Q: The target is translation initiation factor 2 subunit beta from Pyrobaculum aerophilum.

Target sequence: MDSEYAALLERAYKLVAPKAQRRAEIPKIEVENMPRKTIIPNFGQIAKRLNRDVYFMAKFFQKELAVPGTLEGDVFTLHGEKSPKVVEAVYDRFIRYYVVCPVCNSIDTELRKEGRIFIMRCLACGASTPVRPL

Starting binder: NSNMTLDEAREKYSKKFPEAVFDKLEAMVKEIMAAAGGDEDEVAALYFERYGEIEDLVEKYKEYFKGDYGEDQMEFILSSAFFDIYYALKNQ

Predicted structure:
Amino acid sequence: MDSEYAALLERAYKLVAPKAQRRAEIPKIEVENMPRKTIIPNFGQIAKRLNRDVYFMAKFFQKELAVPGTLEGDVFTLHGEKSPKVVEAVYDRFIRYYVVCPVCNSIDTELRKEGRIFIMRCLACGASTPVRPL
Amino acid sequence: NSNMTLDEAREKYSKKFPEAVFDKLEAMVKEIMAAAGGDEDEVAALYFERYGEIEDLVEKYKEYFKGDYGEDQMEFILSSAFFDIYYALKNQ
């Protein structure tokens, strides 16, 4: 009884562990909102950790929020006041659309531009998947 | 940045891309300013609505950029120039 119950719990853990591990590996976005600007001090660090071009990521944020931004080192400044929740929602969409492999749920992925489209290559499972255009 | 004159913006970006590209961005700024009627949020909205023109400029002029830039970086440079020109013209 105890060993069968423990085995069922272990199976349940293995089924959910990839999602939990993925959440732990995704960098947390730091947001400082102010009148007329929103600062993301770790933006460049996030791009490096996720193996994404920082300018691709900046383009997504600017277009989703409809505000221009400037980038100085790792610090990205949006020239509009956006709440941390709004920025975090944009970041969650970026992760979902451009980082997570749709086949194996790994975040160990890269993008390649092929013509006017981007192709996600998963380094964990080898899948190649087109991504949503910006 | 926010107090830069148009001549200063032209000098700044002459180090990055050809004058022909700056002239096209200046024209785009003037068109969008006229349509936006002094509303800065509308300037940003119209810019992003017309963002395909920035992509087209990069595609057409990428061989003439003065630096080893990726295409997304070239677009970011043009976006920066657009808004520097906007503020320069707004503050005249």

All structures and changes in binding discussed here are computed predictions, with no measurement to confirm them.

How does the binder fare with D56→Q and D72→T?

A: It ranks far lower than the start, which remains the parent sequence. D56, in binder helix 3, forms a salt bridge with target R116. D72, in helix 4, lies against target Y55 and F56, near the like charge of D53. The variant cannot be placed reliably on the target, so losing the salt bridge is only a possible cause.

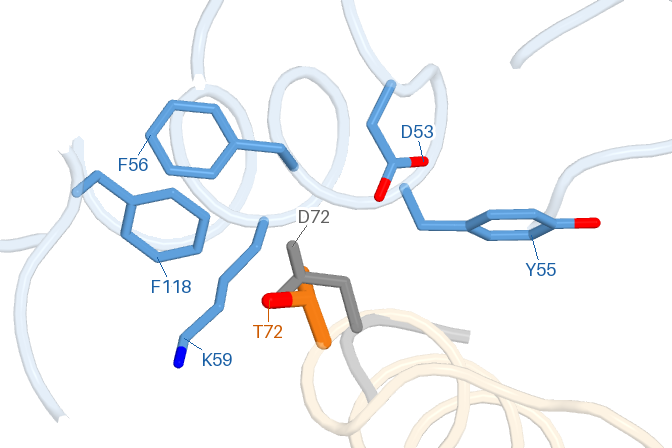
Binder D72→T near target D53, Y55 and F56, with the old side chain gray, the new one orange and target residues blue. Each close-up shows one of several predicted models, with close polar atoms joined by dashes; some don't hold up in repeat predictions, and the text doesn't count them.

Q: What about E71→Y, Q73→W and F76→L, all in helix 4?

A: This is a far poorer predicted binder. In the parent sequence, E71 pairs with target K113, Q73 hydrogen-bonds to target Y55, and F76 nestles among target Y55, A58, T70, L71 and the target's own F76. Charge, hydrogen bonding and shape all change together, and without a dependable pose the effects cannot be separated.

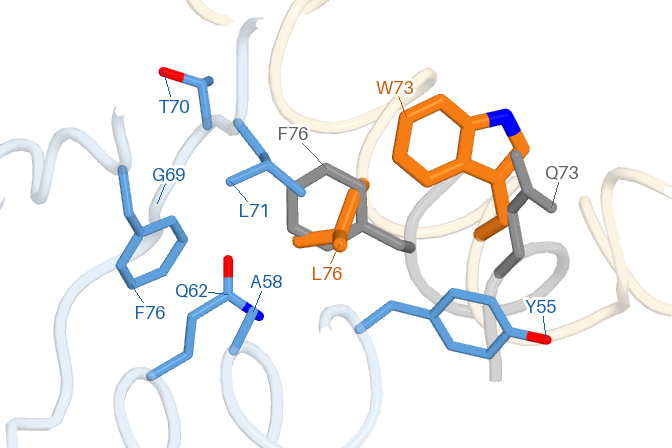
Binder F76→L and Q73→W beside target Y55, A58, T70 and L71.

Q: And A44→Y with E55→Q, in helix 3?

A: The variant is far superior by the score and becomes the parent sequence. Where alanine only grazes target A66 and P68, tyrosine rests against V67 and P68. Binder Q55 gives up the salt bridge to target K59, and F48 loses target P68. Fuller coverage of this nonpolar loop may outweigh those losses, though neither edit is tested alone.

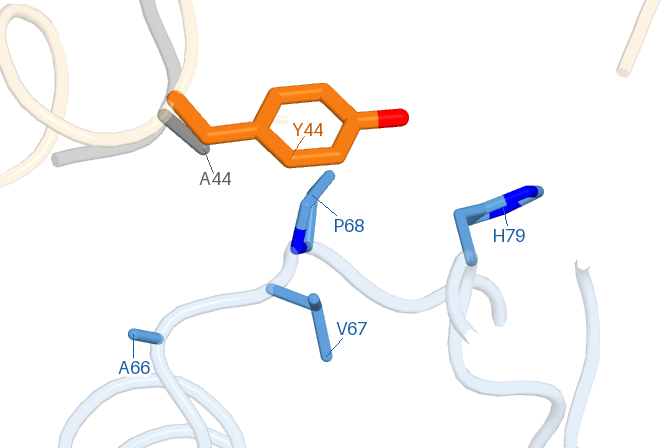
Binder A44→Y beside target A66, V67, P68 and H79.

Q: What comes of Y44→F and F76→S?

A: They rank far lower and are dropped. Binder F44 keeps target P68 but loses V67, while S76 retains only target Y55 from the phenylalanine's pocket. The binder shifts, and its E71 parts from target K113. Serine is plausibly too small and polar for that largely hydrophobic site.

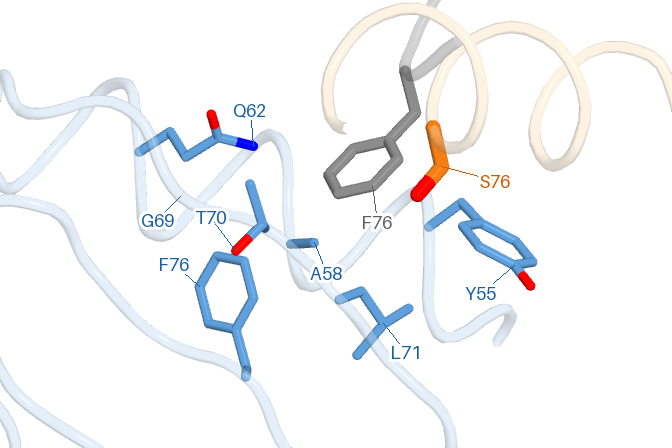
Binder F76→S among target Y55, A58, T70 and L71.

Q: How do Y44→T, F48→A and Q73→E compare?

A: The combination is far inferior by the score, so the parent sequence stays. It shrinks both Y44 and its helix 3 neighbor F48, which covers target Q62, K63, A66 and V67, and it alters the binder's hydrogen-bond partner for target Y55. No trustworthy pose emerges, but removing both rings may leave helix 3 too little to grip with.

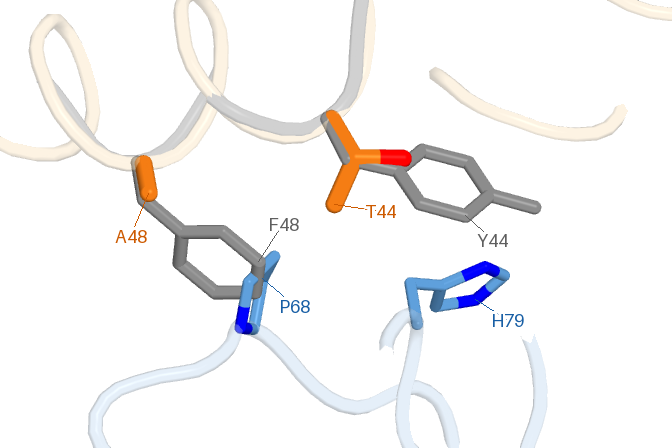
Binder F48→A and Y44→T near target P68 and H79, with the old binder laid onto the new pose.

Q: What happens with D72→I and F76→Y?

A: The rank is about the same, and the edits are not kept. Binder I72 removes the charge near target D53 but loses F56. Binder Y76 hydrogen-bonds to the backbone of target L71 and still touches Y55, while filling less of the pocket. These gains and losses may cancel.

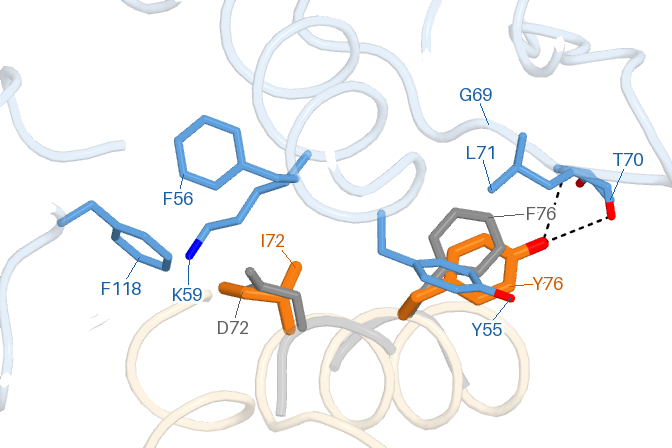
Binder F76→Y and D72→I with target Y55, F56 and L71.

Q: And F48→Q, Q73→N and F83→Y?

A: They give a far poorer predicted binder, leaving the parent sequence in place. Glutamine replaces the ring over target A66 and V67, asparagine shortens the side chain reaching target Y55, and tyrosine adds a hydroxyl to the ring on target P68. The variant's placement is too uncertain for contacts to explain the drop.

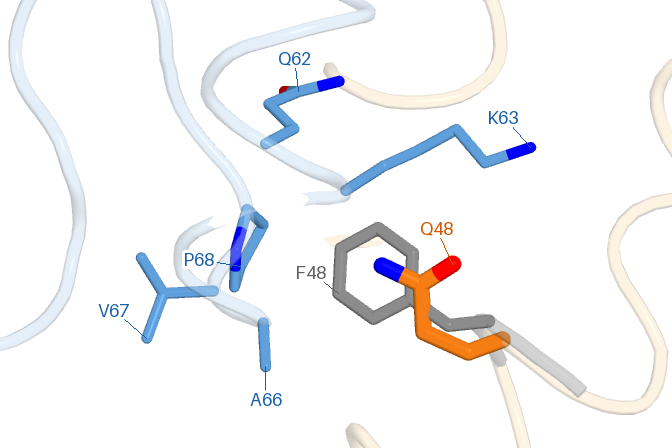
Binder F48→Q beside target Q62, K63, A66 and V67.

Q: Where does Q73→E with S80→N rank?

A: Slightly higher, making it the new parent sequence. Binder E73 preserves the hydrogen bond to target Y55. Further along helix 4, S80 has no steady partner, whereas the longer asparagine hydrogen-bonds to the backbone of target G69, which binder F76 now also touches. An amide suits a strand's exposed backbone, so that bond is a plausible contributor.

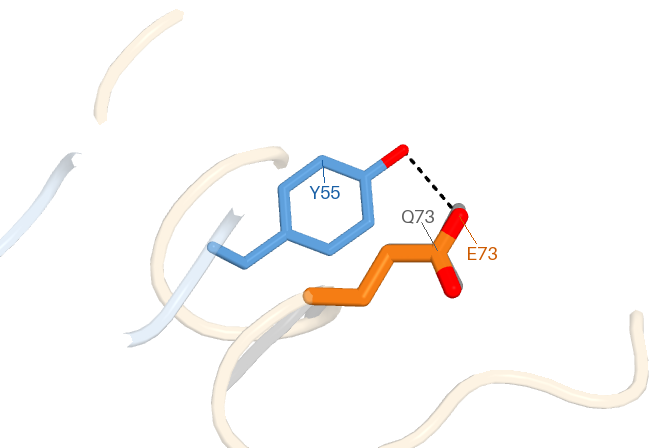
Binder Q73→E next to target Y55.

Q: What do Y44→A, D72→L and F76→M do?

A: They make a slightly better predicted binder, and all are carried forward. Binder L72 lies against target Y55, F56 and K59, giving up a salt bridge to K59 but also the like charge near D53. The flexible M76 keeps target Y55 and the strand from G69 to L71. A44 touches target P68 and H79, without tyrosine's hydrogen bond to the H79 backbone.

The pose also shifts. Binder K12 pairs with target E72, binder E40 and D41 meet target R36, and binder F48 leaves target Q62 and K63. No single edit can take the credit.

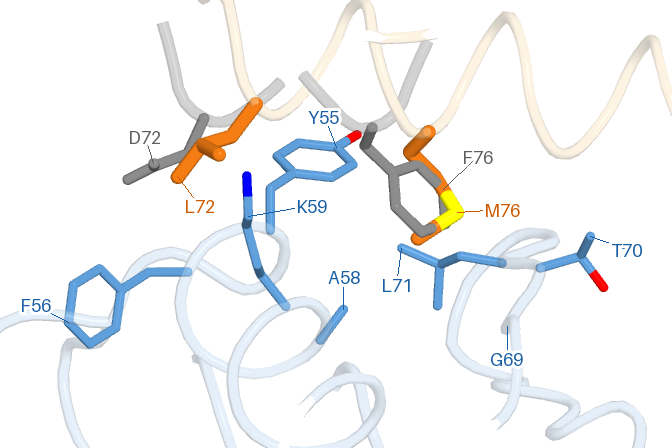
Binder F76→M and D72→L among target Y55, F56, K59 and L71.

Q: How about A44→S and F48→Q?

A: The variant is about level by the score and is not adopted. Binder S44 adds a hydrogen bond to the backbone of target H79, and Q48 covers target A66, V67 and P68 as phenylalanine does, though the salt bridge from K12 to target E72 disappears. In this setting, position 48 apparently does not need a ring.

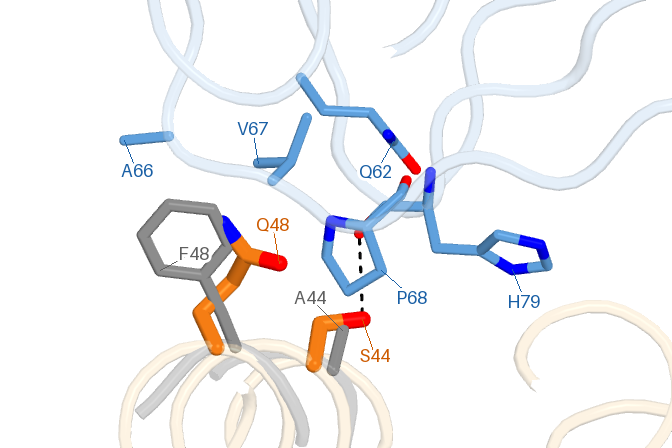
Binder F48→Q and A44→S along target A66, V67, P68 and H79.

Q: Do Q55→H and E75→D change the ranking?

A: Not appreciably, so the parent sequence stands. Binder position 55 loses its faint contact with target K59, and the shorter D75 loses the salt bridge to that lysine. Binder E40 gains one with target K37, which may compensate.

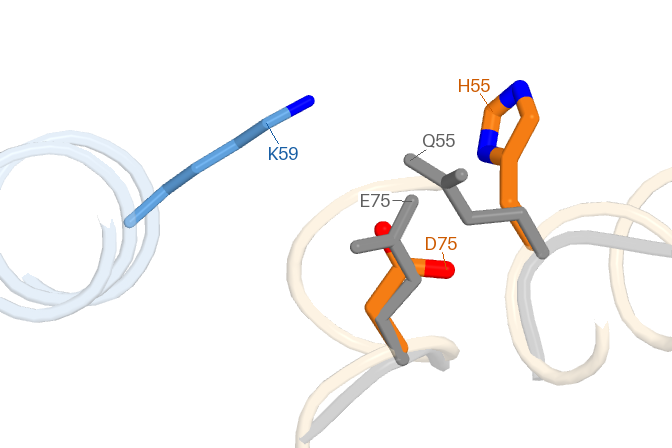
Binder E75→D and Q55→H near target K59.

Q: What about N1→F and F48→G?

A: That variant ranks lower and is set aside. At the binder's N terminus, F1 finds new contacts with target M34 and K37, but G48 loses target A66, V67 and P68. Glycine offers no side chain and tends to destabilize helices, and either effect could outweigh the added contacts.

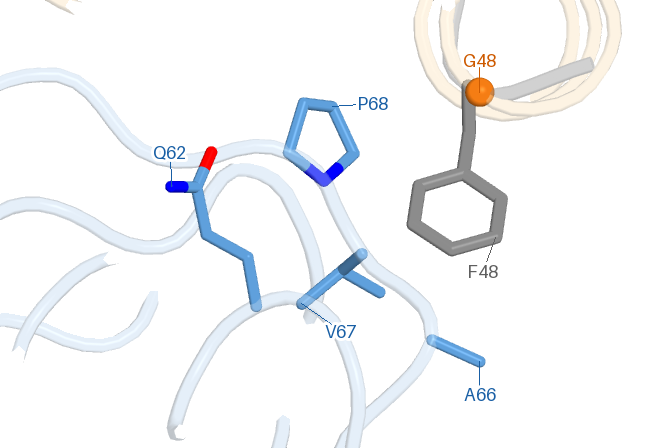
Binder F48→G opposite target A66, V67 and P68.

Q: How do F48→M, L72→I and N80→F fare?

A: Together they are far inferior by the score and are not retained. Binder M48 still covers the target loop, while I72 leaves target Y55 for F118 and L134. In the parent sequence, N80 now hydrogen-bonds to the backbone of target L71. Phenylalanine lies along that strand but cannot make the bond, and binder E73 also loses its bond to target Y55. The added nonpolar contact seems a poor substitute for those polar links.

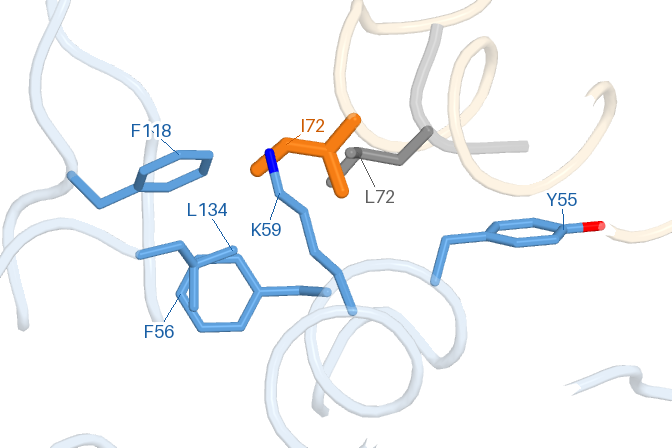
Binder L72→I among target Y55, F56, K59, F118 and L134.

Q: And E40→D with N80→T?

A: This ranks far lower, so the parent sequence is unchanged. In helix 3, the shorter D40 only brushes target R36, although binder D39 and D41 gain salt bridges to it. T80 touches target T70 but lacks the bond to the L71 backbone, and binder Y87 loses its bond to target K37. Both variants that replace N80 fall sharply, which suggests its amide matters, though neither isolates it.

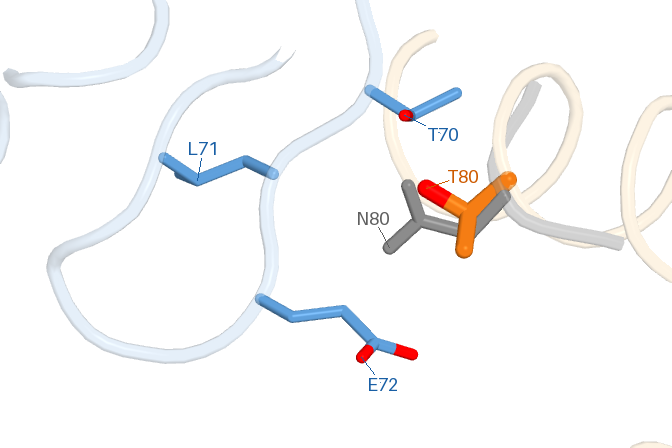
Binder N80→T beside target T70, L71 and E72.

Q: What is predicted for V29→A, E73→K and S79→N?

A: A comparable rank, and none is carried forward here. Position 29, in helix 2, has no steady target contact either way. In helix 4, S79 only skims target G69 and T70, while asparagine hydrogen-bonds to target Q62 and the G69 backbone. Possibly offsetting this, binder K73 lacks the hydrogen bond to target Y55, and binder F48 slips off target V67 and P68.

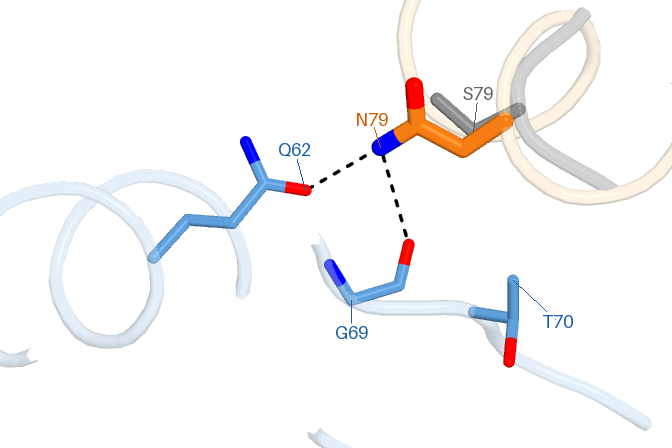
Binder S79→N with target Q62, G69 and T70.

Q: How does F48→A with E73→K compare?

A: It is a similar predicted binder, and the parent sequence stays. Binder A48 keeps just a light touch on target P68, and K73 leans on target Y55 without a hydrogen bond. New contacts from binder D68 to target K113, and from binder Y69 to target D53 and F56, may make up the difference.

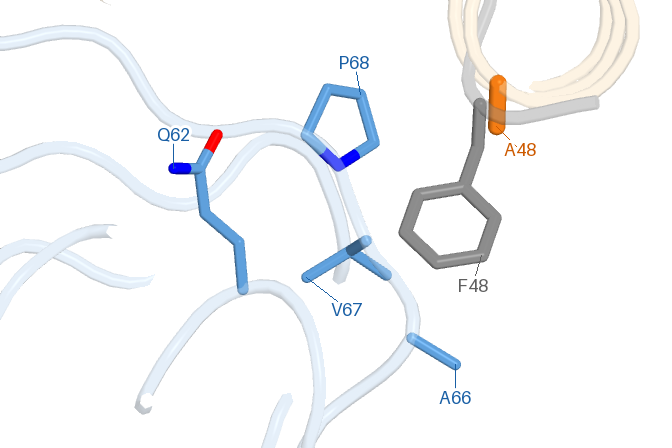
Binder F48→A facing target A66, V67 and P68.

Q: What about Y51→Q and S79→N?

A: Slightly superior by the score, this variant becomes the parent sequence. Neither residue at position 51, in helix 3, holds a steady target contact. Binder N79 again bonds to target Q62 and the G69 backbone, and N80 gains contact with target T70. This time no losses appear elsewhere, which may explain the gain, though a contribution from Q51 cannot be excluded.

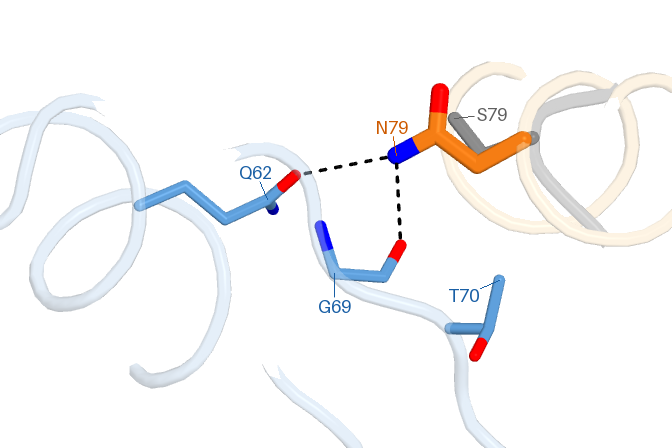
Binder S79→N near target Q62, G69 and T70.

Q: And F48→A with E75→D?

A: The ranking hardly moves, and the edits are not kept. Binder A48 makes only glancing contact with target A66 and P68, D75 maintains the salt bridge to target K59 this time, and L72 gains target L134. The ring at position 48 again appears dispensable in this pose.

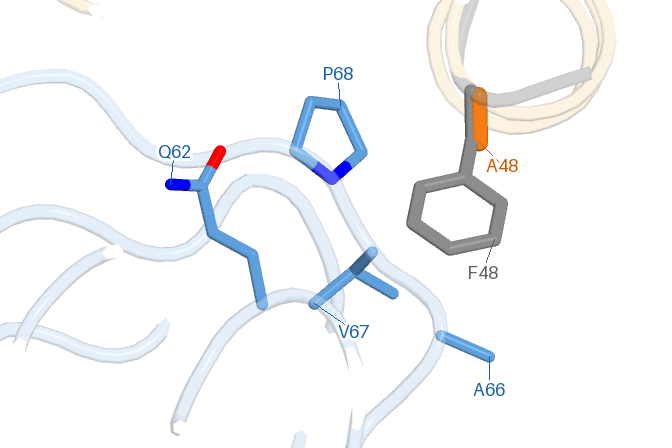
Binder F48→A near target Q62, A66, V67 and P68.

Q: Which design ranks highest overall?

A: The one carrying Y51→Q, E55→Q, D72→L, Q73→E, F76→M, S79→N and S80→N, with position 44 back at alanine. It is a far better predicted binder than the start, and its interface is modelled with confidence.

Final binder: NSNMTLDEAREKYSKKFPEAVFDKLEAMVKEIMAAAGGDEDEVAALYFERQGEIQDLVEKYKEYFKGDYGELEMEMILNNAFFDIYYALKNQ

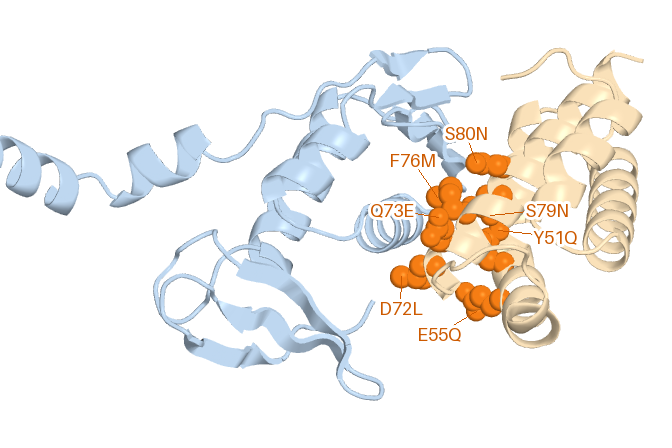
The whole final complex, with the target pale blue, the binder pale orange and side chains that differ from the start as orange spheres.

Q: What does this target want from a binder?

A: The predictions favor a helix 4 that combines nonpolar packing with hydrogen bonds to a target strand. Binder L72 and M76 cover the patch around target Y55, F56 and L71, while asparagines at 79 and 80 reach target Q62 and the backbone of G69 and L71. Around them, binder E73 bonds to target Y55, E75 pairs with target K59, and K12 pairs with target E72, though each of these links is lost in some variant of similar rank.

They also favor covering the target loop from A66 to P68, using binder positions 44, 47, 48 and 83. Tyrosine at 44 accompanies the largest gain, yet after the pose shifts, alanine or serine serves there, and 48 tolerates glutamine or alanine.

Since every variant combines edits, the cautions are inferences. The predictions disfavor serine at 76, glycine at 48, shrinking 44 and 48 together in the earlier pose, and trading the amide at 80 for phenylalanine or threonine.